# Refining a minibinder against a YwqK family antitoxin

The target was a YwqK family antitoxin from a toxin-antitoxin system of unclassified Deltaproteobacteria, possibly just one domain of the protein.

Target sequence: MLSERQTRSVARHLLFTPTKTMKMNLNTPLKLSLLLLLLGCESIPAELPAEALEQPLALTCPAGSQLAGTAGESQWCEASLDGVAVKQGPAVLWHPNGAIQMRTQYVNGTLNGLKTTWYPNGQKSGEANLLDGVEHGLAEGWHTNGQLRSRGWVNQGKPCGTLQWWDDQGKPVSCRKDLELVFGCKLTPTGAECPSCE

Starting minibinder, 76 residues: MKLKEKIIRSLLKLFKEIAKDDPELFEIYEKVEKKVDRILKFNDGKMDFHDFLEEVDLIKEYMKDEDFLEFFENLN

The two are predicted to dock like this:
Amino acid sequence: MLSERQTRSVARHLLFTPTKTMKMNLNTPLKLSLLLLLLGCESIPAELPAEALEQPLALTCPAGSQLAGTAGESQWCEASLDGVAVKQGPAVLWHPNGAIQMRTQYVNGTLNGLKTTWYPNGQKSGEANLLDGVEHGLAEGWHTNGQLRSRGWVNQGKPCGTLQWWDDQGKPVSCRKDLELVFGCKLTPTGAECPSCE
Amino acid sequence: MKLKEKIIRSLLKLFKEIAKDDPELFEIYEKVEKKVDRILKFNDGKMDFHDFLEEVDLIKEYMKDEDFLEFFENLN
């Protein structure tokens, strides 16, 4: 976990030696760093909160299902369907540091219901809804500091309607070019407009 | 055919090339690649919209903006 914080800073070499200076040379390098920050829709990495959990909590399966997998890696509940084990009920994935990474729900072997994700520091990173194995409904995301990052709807795996995005200071942003190029959305000052949810 | 999954794997290939001569950055690449592999295995080979955007945002933090934008502009 420590290496991820340090390595995030490394990818922004001009910014990683305290976020204000790379070399404490405030003339040319600082001006270039400020220019780079102004040219794009970059998010400056926020400081991570307190240390993440070190020990994973094993998944508990409802009556009629059996636990499978390994705590600290992934676990899921299984039930028998005509003599074949299928995923039924909750499933969890852990980060390498032992914090929960993802929790999903299965119905007769298919993803169905609420999906929740977390950063390694224990902060919720996302929530989405699955219907018959496909993302459908409200989807929300959060920054590592707990501020809302995104909100929008999905229809059968594709974003639809109005999407909203914010930087980690709560300011609306509209620099998701990948949405425009991949999903046919049009960028707006505060997010994107995607094809109708109908 | 799974468009989001193909895109993320192609983006990871680009990230690998960027990181190949920087041992600290290459360590990050390996962690992200392993994270993507674990997510795909856990989700039956699928990456939903939220997973895709989260992993794209994570990789973006370690790339120059111009490299990131050029990648998506060339996808067609």
């Amino acid at each position: 976990m420590l290496s991820e914080r340090q390595t995030r800073s490394v990818a922004r070499h001009l910014l990683f030696t305290p976020t204000k200076t790379m070399k404490m040379n405030l003339n040319t390098p600082l001006k270039l760093s400020l220019l780079l920050l102004l040219l794009g829709c970059e998010s400056i990495p926020a400081e991570l909160p307190a240390e993440a959990l070190e020990q994973p909590l094993a998944l508990t399966c409802p009556a009629g299902s059996q636990l499978a997998g390994t705590a600290g890696e992934s676990q899921w509940c299984e039930a028998s369907l005509d003599g074949v084990a299928v995923k039924q009920g909750p499933a969890v994935l852990w980060h390498p540091n032992g914090a929960i990474q993802m929790r999903t729900q299965y119905v007769n072997g298919t993803l169905n219901g609420l999906k929740t994700t977390w950063y390694p520091n224990g902060q919720k990173s996302g929530e989405a809804n699955l219907l018959d194995g496909v993302e459908h409904g409200l989807a929300e995301g959060w920054h590592t500091n707990g501020q809302l990052r995104s909100r929008g709807w999905v229809n059968q795996g594709k974003p639809c309607g109005t999407l909203q995005w914010w930087d980690d200071q709560g300011k609306p942003v509209s620099c998701r070019k990948d949405l425009e190029l991949v999903f046919g959305c049009k960028l707006t000052p505060t997010g994107a407009e995607c094809p109708s949810c109908e | 055919m799974k468009l989001k999954e193909k895109i993320i794997r192609s983006l990871l290939k680009l990230f690998k090339e960027i990181a190949k001569d920087d041992p600290e950055l290459f360590e990050i690449y390996e962690k992200v690649e392993k994270k993507v592999d674990r997510i795909l295995k856990f989700n039956d080979g699928k990456m939903d919209f939220h997973d895709f955007l989260e992993e794209v945002d994570l990789i973006k933090e370690y790339m120059k903006d111009e490299d990131f934008l050029e990648f998506f502009e060339n996808l067609n």

The site combined a surface of strands with a helical segment near the target's C terminus. Binder helix 2 lay against the strands around target Leu93 and Met102, while helix 3 reached from target Lys115 and Glu135 to Arg176. Binder helices 1 and 4 met the target's helical segment around Val182 and Phe183.

Every structure and outcome here was computed rather than measured. Each mutant was built on, and compared with, the best design so far, called the reference. Changes always refer to binder residues.

## 1. p.Phe42His/p.Phe49Tyr

Binder Phe42 rested on target strand residues including Val92, Leu93 and Met102, while binder Phe49 touched target Val154, Pro159, Leu179 and Phe183. This mutant was predicted to lose affinity and was set aside.

In a shifted pose, His42 hydrogen-bonded to target Ser74 and Thr104, but Tyr49 lost target Leu179 and Phe183. The added polar contacts probably did not repay the lost hydrophobic packing.

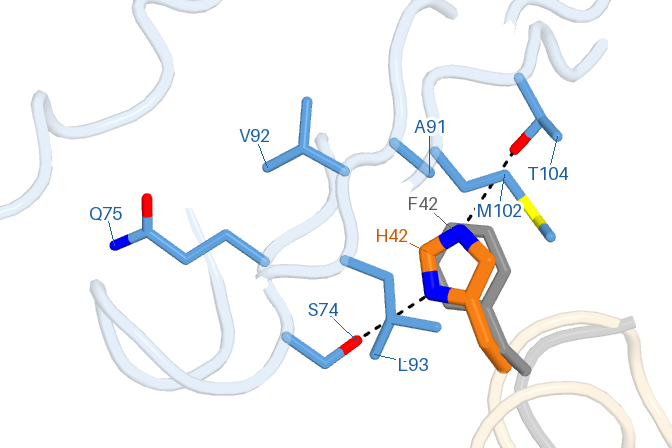
The p.Phe42His change, with the old side chain gray, the new one orange and target residues, including Ser74, Leu93 and Thr104, blue. Only one of the repeated predictions is pictured each time, with dashes for its possible hydrogen bonds; only those that persist from model to model count as bonds in the text.

## 2. p.Asp57Asn/p.Glu73Tyr

Asp57 in binder helix 3 formed a salt bridge with target Arg176, and Glu73 in helix 4 grazed target Leu181. With these changes, predicted engagement was impaired, so the reference stayed.

The mutant could not be placed reliably. Removing acidic side chains may have reduced attraction to the basic stretch around target Arg176, though neither change was tested alone.

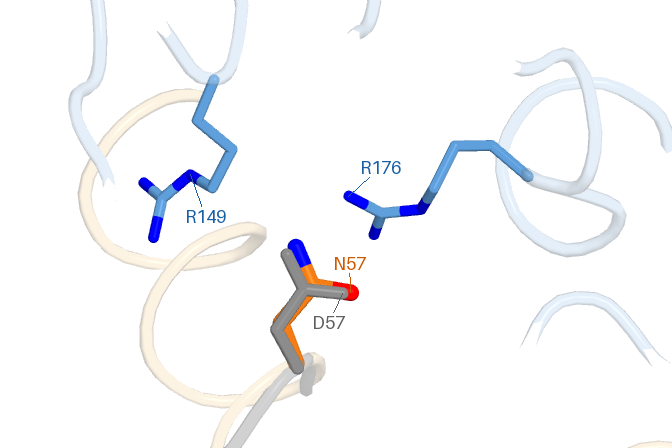
The p.Asp57Asn change, overlaid on the reference pose near target Arg149 and Arg176.

## 3. p.Leu3Ile/p.Asp51Asn/p.Val56Ala/p.Asp65Phe

Binder Asp51 paired with target Lys115. Leu3 lightly touched target Val182, Val56 brushed target Arg176 and Asp178, and binder Asp65 had no consistent partner. The verdict was far worse predicted binding, and the mutant was dropped.

No dependable pose emerged. Losing the Asp51 charge is one plausible cause, but the other changes could also have disturbed the binder's helices.

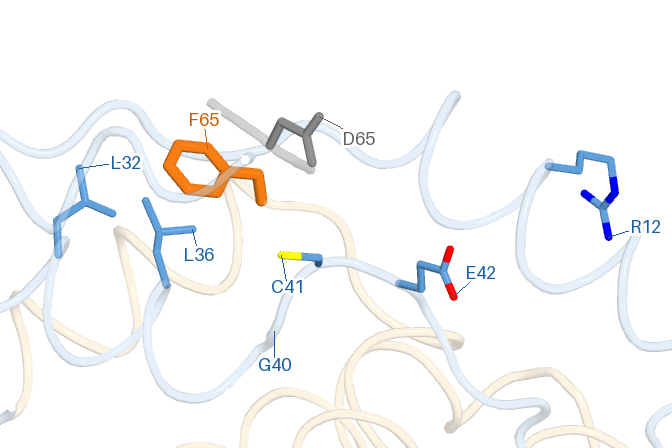
The p.Asp65Phe change, with target Arg12, Leu32 and Leu36.

## 4. p.Asp57Asn/p.Tyr62Arg

Asp57, the partner of target Arg176, was changed again, now alongside Tyr62, a helix 3 residue without lasting target contact. I'd call this pair neutral for predicted binding, and it was not adopted.

The binder took a different pose, with Asn57 grazing target Ile44 and Pro45 and binder Arg62 finding no stable partner. Asparagine was thus tolerated in this combination, but the new pose made the salt bridge's value hard to judge.

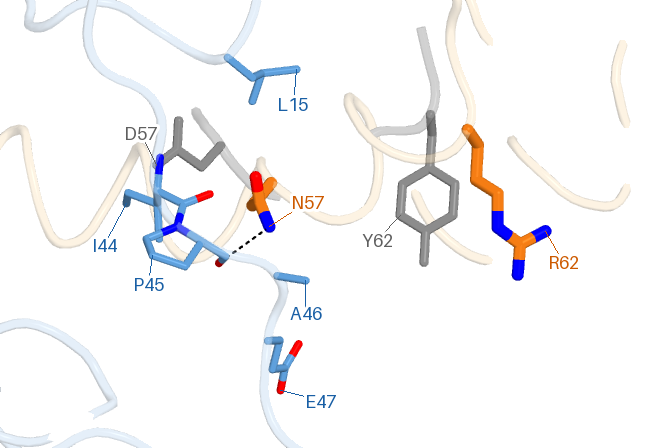
The p.Asp57Asn/p.Tyr62Arg changes near target Leu15, Ile44 and Pro45, with the old binder overlaid on the new pose.

## 5. p.Ile39Ser/p.His50Ser

Ile39 in helix 2 leaned on target Met102, while His50 in helix 3 hydrogen-bonded to target Thr117 and lay against Gly126. The mutant was predicted to gain a great deal of affinity and became the reference.

Ser39 hydrogen-bonded to target Gln101, and Ser50 engaged target Glu135 through both backbone and side chain. As the pose shifted, binder Glu54 picked up target Thr117, although binder Phe42 lost target Thr104 and Tyr106. Small polar side chains may have let the helices settle better against the strands, but neither serine can be credited separately.

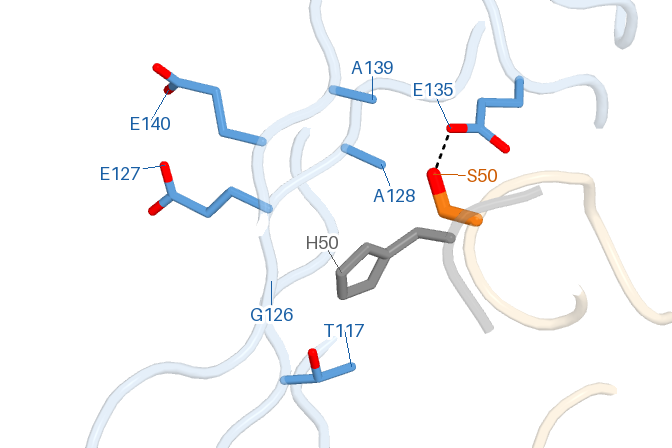
The p.His50Ser change, with target Thr117, Gly126 and Glu135.

## 6. p.Lys60Leu/p.Lys64Ser

Lys60 in helix 3 just reached target Cys175, and Lys64 in the following binder loop had no regular contact. Modelled engagement was severely impaired, and the pair was discarded.

The pose was uncertain, and the sparse original contacts did not explain so large a loss.

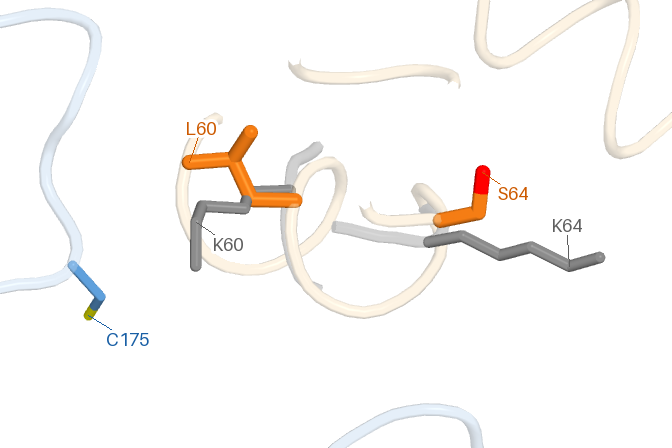
The p.Lys60Leu/p.Lys64Ser changes, overlaid on the reference pose near target Cys175.

## 7. p.Asp48Thr/p.Tyr62Gln

Binder loop residue Asp48 formed a salt bridge with target Lys115 but also sat near the like-charged target Glu135. Binder Tyr62 now rested on target Pro45. Predicted binding came out about the same, leaving the reference in place.

Thr48 stayed against target Glu135 without the salt bridge, Gln62 had no persistent contact, and the pose shifted. Relief of repulsion may have offset the lost attraction in this setting.

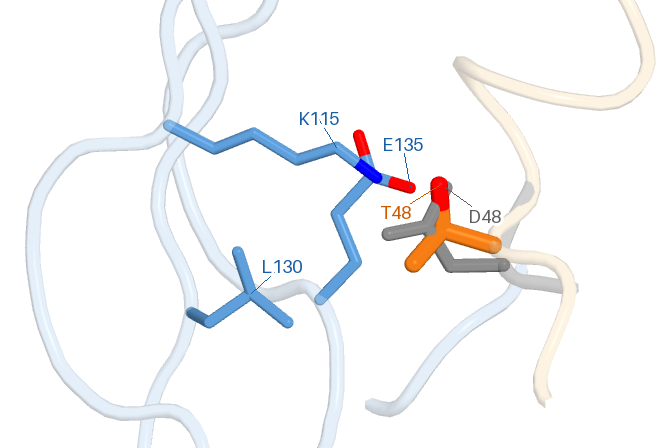
The p.Asp48Thr change, with target Lys115, Leu130 and Glu135.

## 8. p.Asp44Trp/p.Asp48Arg

Binder Asp44 paired with target Lys87 and hydrogen-bonded to target Tyr106, while Asp48, in the same binder loop, paired with target Lys115. I'd call this mutant a heavy loser in predicted binding, and it went no further.

It had no trustworthy pose. Swapping acids for a bulky ring and a positive charge probably spoiled the loop's match to the target lysines.

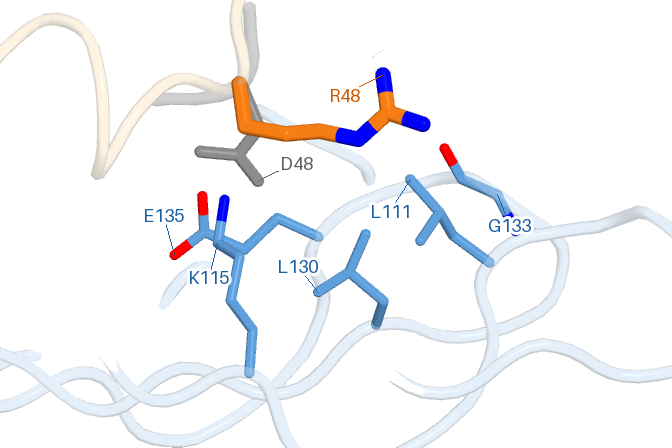
The p.Asp48Arg change, overlaid on the reference pose near target Lys115 and Glu135.

## 9. p.Phe52Gly/p.Leu53Ala

In binder helix 3, Phe52 lay against target Phe183, and Leu53 against target Trp165 and Arg176. The mutant was predicted to lose much of its affinity and was rejected.

No clear arrangement was found. Trimming both side chains likely removed useful hydrophobic surface, and glycine may also have loosened the helix.

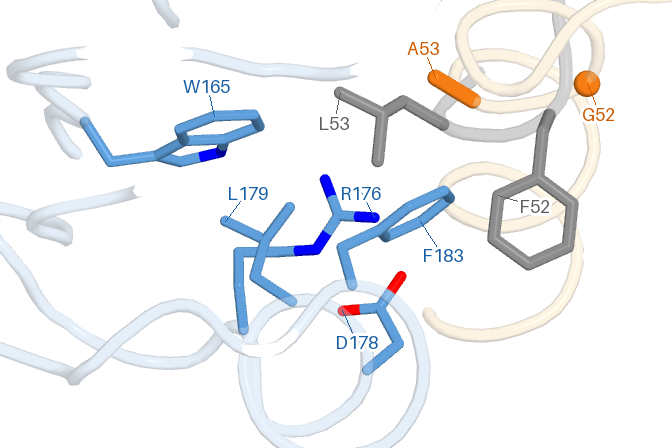
The p.Phe52Gly/p.Leu53Ala changes, overlaid on the reference pose near target Trp165, Arg176 and Phe183.

## 10. p.Arg38Lys/p.Phe49Asn/p.Glu54Leu/p.Phe72Leu

Binder Arg38 hydrogen-bonded to target Gln101 and the Trp94 backbone, and binder Glu54 to target Thr117 and Ser125. Phe49 occupied the hydrophobic patch around target Val154, while Phe72 met target Asp178 and Val182. With all four changed, predicted engagement was greatly impaired, and the reference stood.

The placement was unreliable. Losing aromatic packing together with hydrogen bonds could account for the result, without singling out any change.

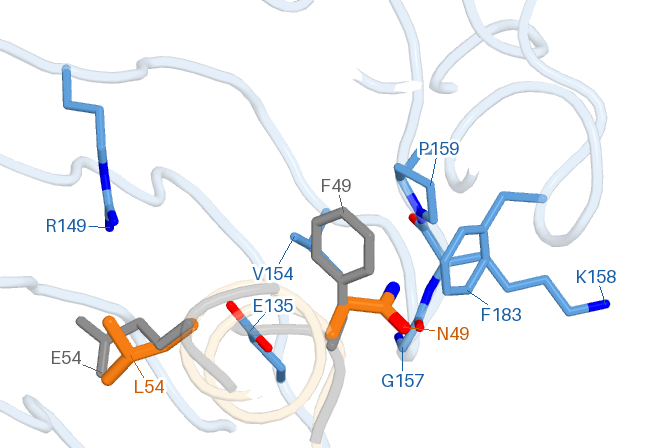
The p.Phe49Asn/p.Glu54Leu changes, overlaid on the reference pose near target Glu135, Arg149, Val154 and Phe183.

## 11. p.Arg38Tyr/p.Phe42Met/p.Glu54Asp/p.Lys60Ala

Binder Arg38 and Glu54 made the hydrogen bonds just described, Phe42 covered the patch around target Leu93, and Lys60 skimmed target Cys175. The computed result was far worse binding, so none of these changes was kept.

The pose remained unresolved. Aspartate may have been too short to reach the target hydroxyls, while tyrosine and methionine may have fitted the strands poorly.

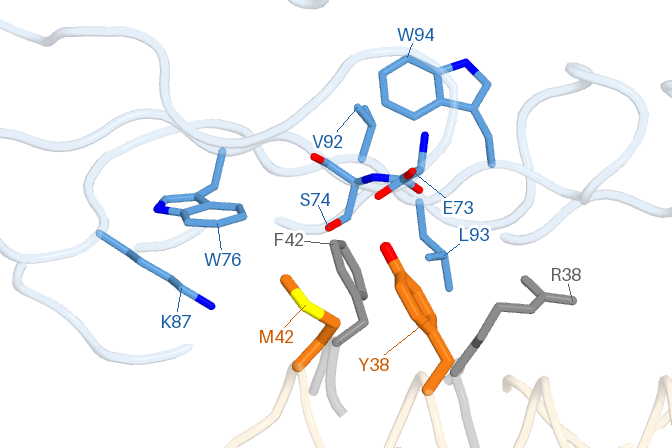
The p.Arg38Tyr/p.Phe42Met changes, overlaid on the reference pose near target Ser74, Leu93 and Trp94.

## 12. p.Leu53Val/p.Val56Thr/p.Lys60Leu/p.Leu69Asn

Binder Leu53 contacted target Trp165 and Arg176, Val56 brushed target Arg176 and Asp178, and Lys60 grazed target Cys175. Leu69 in helix 4 rested on target Lys177. I'd call this set a winner for predicted binding, and it became the reference.

Val53 kept target Trp165, Thr56 hydrogen-bonded to target Arg176, and Leu60 lay against that same arginine. Asn69 hydrogen-bonded to the target backbone at Cys175 and Lys177. The pose shifted, bringing binder Asp57 to target Arg149 and Trp165, and binder Glu61 into a salt bridge with target Arg149.

Short polar groups probably suited this stretch of charged side chains and available backbone. Leu60 had also appeared in mutant 6, a reminder that a group's outcome does not judge each member.

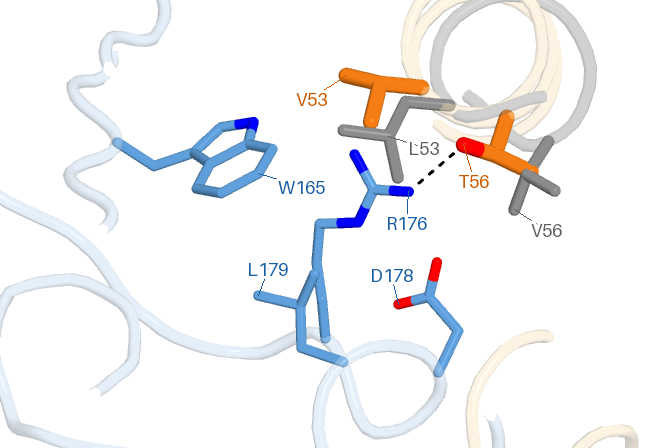
The p.Leu53Val/p.Val56Thr changes, with target Trp165, Arg176 and Asp178.

## 13. p.Leu25Glu/p.Phe49Trp/p.Phe72Met/p.Glu73Lys

Binder Phe49 sat among target Val154, Pro159, Leu163 and Phe183, and binder Phe72 against target Asp178 and Val182. Glu73 now paired with target Lys177, while binder Leu25 lacked a steady partner. The mutant was predicted to lose affinity sharply and was not retained.

No convincing pose appeared. Tryptophan may have crowded the hydrophobic patch, and Lys73 may have repelled target Lys177.

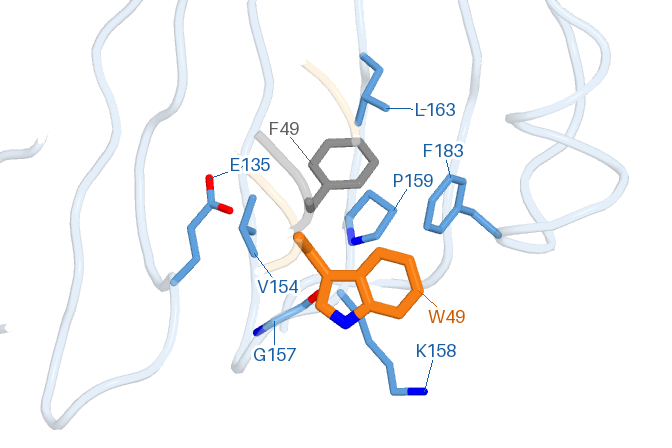
The p.Phe49Trp change, overlaid on the reference pose near target Val154, Pro159, Leu163 and Phe183.

## 14. p.Glu24Pro/p.Lys31Tyr/p.Lys35Glu/p.Arg38Met

In binder helix 2, Glu24 and Lys31 had no lasting target contacts, and Lys35 grazed target Gln101. Arg38 hydrogen-bonded to that glutamine and lay across target Leu93 and Pro96. Expected engagement was badly impaired, so the reference remained.

The binder's position was uncertain. Methionine cannot reproduce arginine's hydrogen bonding, which may have mattered, as may the loss of positive charge along the helix.

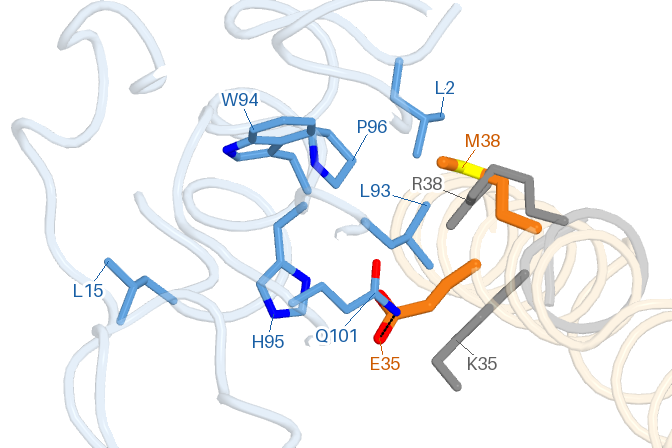
The p.Lys35Glu/p.Arg38Met changes, with target Leu93, Pro96 and Gln101.

## 15. p.Lys31Asp/p.Lys35Met

Of these helix 2 lysines, only Lys35 regularly reached the target, lightly touching its Gln101. Predicted binding turned out far worse, and the pair was left behind.

Asp31 formed a salt bridge with target Arg12, and both new side chains met target Phe16. However, the pose shifted, and binder Arg38 lost its hydrogen bond to target Gln101 while binder Glu73 lost packing against target Lys177. The new contacts may have drawn the binder away from a better arrangement.

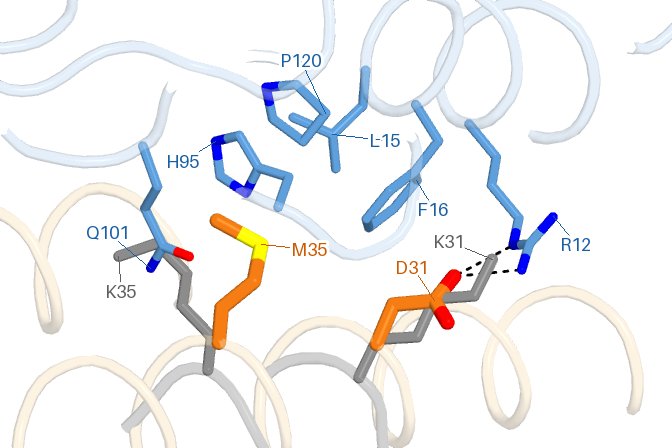
The p.Lys31Asp/p.Lys35Met changes, with target Arg12, Phe16 and Gln101.

## 16. p.Asp48Thr/p.Tyr62Gln

The changes of mutant 7 returned on the newer reference. Asp48 still paired with target Lys115, but Tyr62 now skimmed target His13 through Phe16. This time I'd call the pair a loser for predicted binding, and it was not carried forward.

In a shifted pose, Thr48 hydrogen-bonded to target Glu135 and Gln62 grazed target Arg12. The salt bridge vanished both times, so the contacts did not clearly explain the difference. The effect apparently depended on the surrounding design.

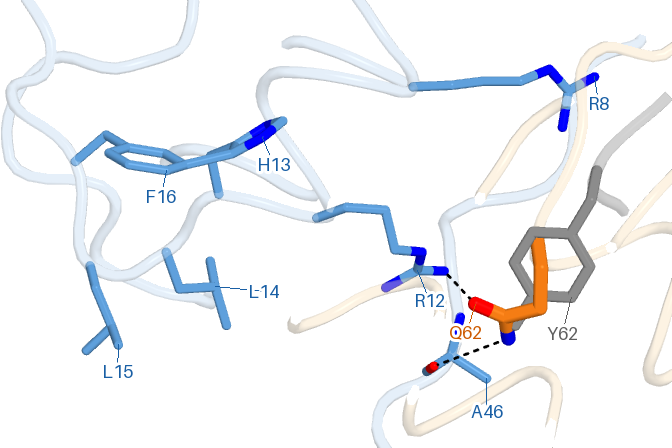
The p.Tyr62Gln change, with target Arg12, His13, Leu14, Leu15 and Phe16.

## 17. p.Asn43Gln/p.Phe52Tyr

Asn43 in helix 2 just reached target Met102, and binder Phe52 rested on target Asp178 and Phe183. The mutant was predicted to keep roughly the affinity of the reference and did not replace it.

Gln43 packed against target Met102 and hydrogen-bonded to target Lys115, while Tyr52 kept its ring contacts and hydrogen-bonded to target Asp178. These gains may have been cancelled as binder Lys4 lost target Phe183 and binder Phe49 lost target Val154.

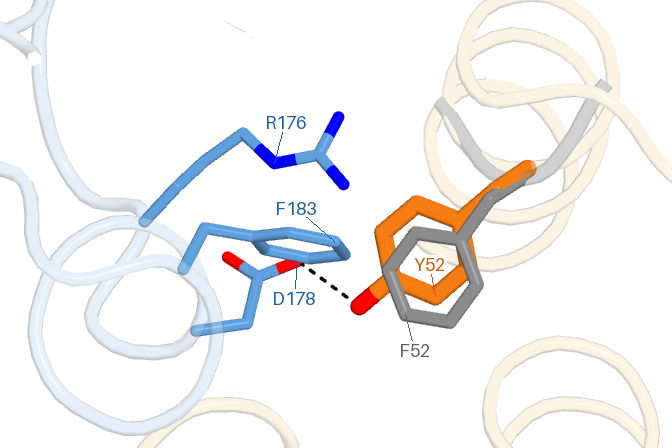
The p.Phe52Tyr change, with target Arg176, Asp178 and Phe183.

## The resulting design

The best design was mutant 12, carrying p.Ile39Ser/p.His50Ser/p.Leu53Val/p.Val56Thr/p.Lys60Leu/p.Leu69Asn. Its predicted binding was far better than that of the starting design, and its interface was modelled with confidence.

Final sequence: MKLKEKIIRSLLKLFKEIAKDDPELFEIYEKVEKKVDRSLKFNDGKMDFSDFVEETDLILEYMKDEDFNEFFENLN

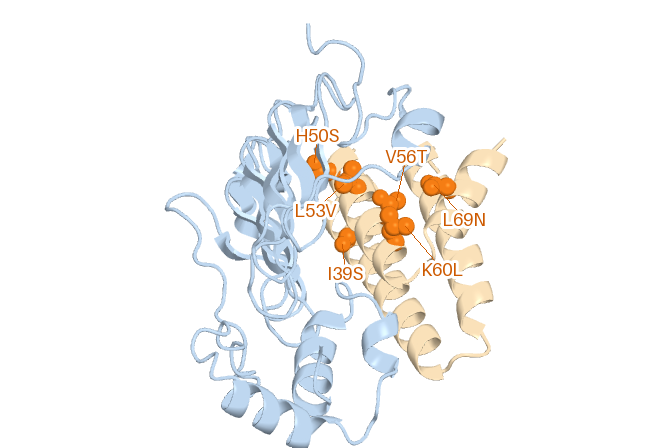
The whole final complex, with the target pale blue, the binder pale orange and side chains differing from the start as orange spheres.

## What this target wants from a binder

The predictions favored aromatic anchors: binder Phe42 on the strands around target Leu93, Phe49 between target Val154 and Phe183, and Phe52 and Phe72 against the target's helical segment. Tyrosine was tolerated at binder position 52 in the combination tried.

Around these anchors, they favored small hydrogen-bonding side chains: Ser39 for target Gln101, Ser50 for target Glu135, Thr56 for target Arg176 and Asn69 for the nearby target backbone. Binder Val53 and Leu60 supplied aliphatic packing. These residues arrived in groups, so their individual worth is unknown.

The favored design also matched binder acids to target bases: Asp44 to Lys87, Asp48 and Asp51 to Lys115, Asp57 to Arg149 and Arg176, Glu61 to Arg149, and Glu73 to Lys177. Binder Arg38 and Glu54 provided long polar side chains that reached target Gln101 and Thr117.

The predictions disfavored combinations that replaced binder Phe42, Phe49, Phe72 or Arg38, stripped side chains from the middle of helix 3, or set positive charges opposite target lysines. Even replacing binder Lys31 and Lys35, which made little direct contact, was costly in the models, and added contacts alone did not ensure better predicted binding.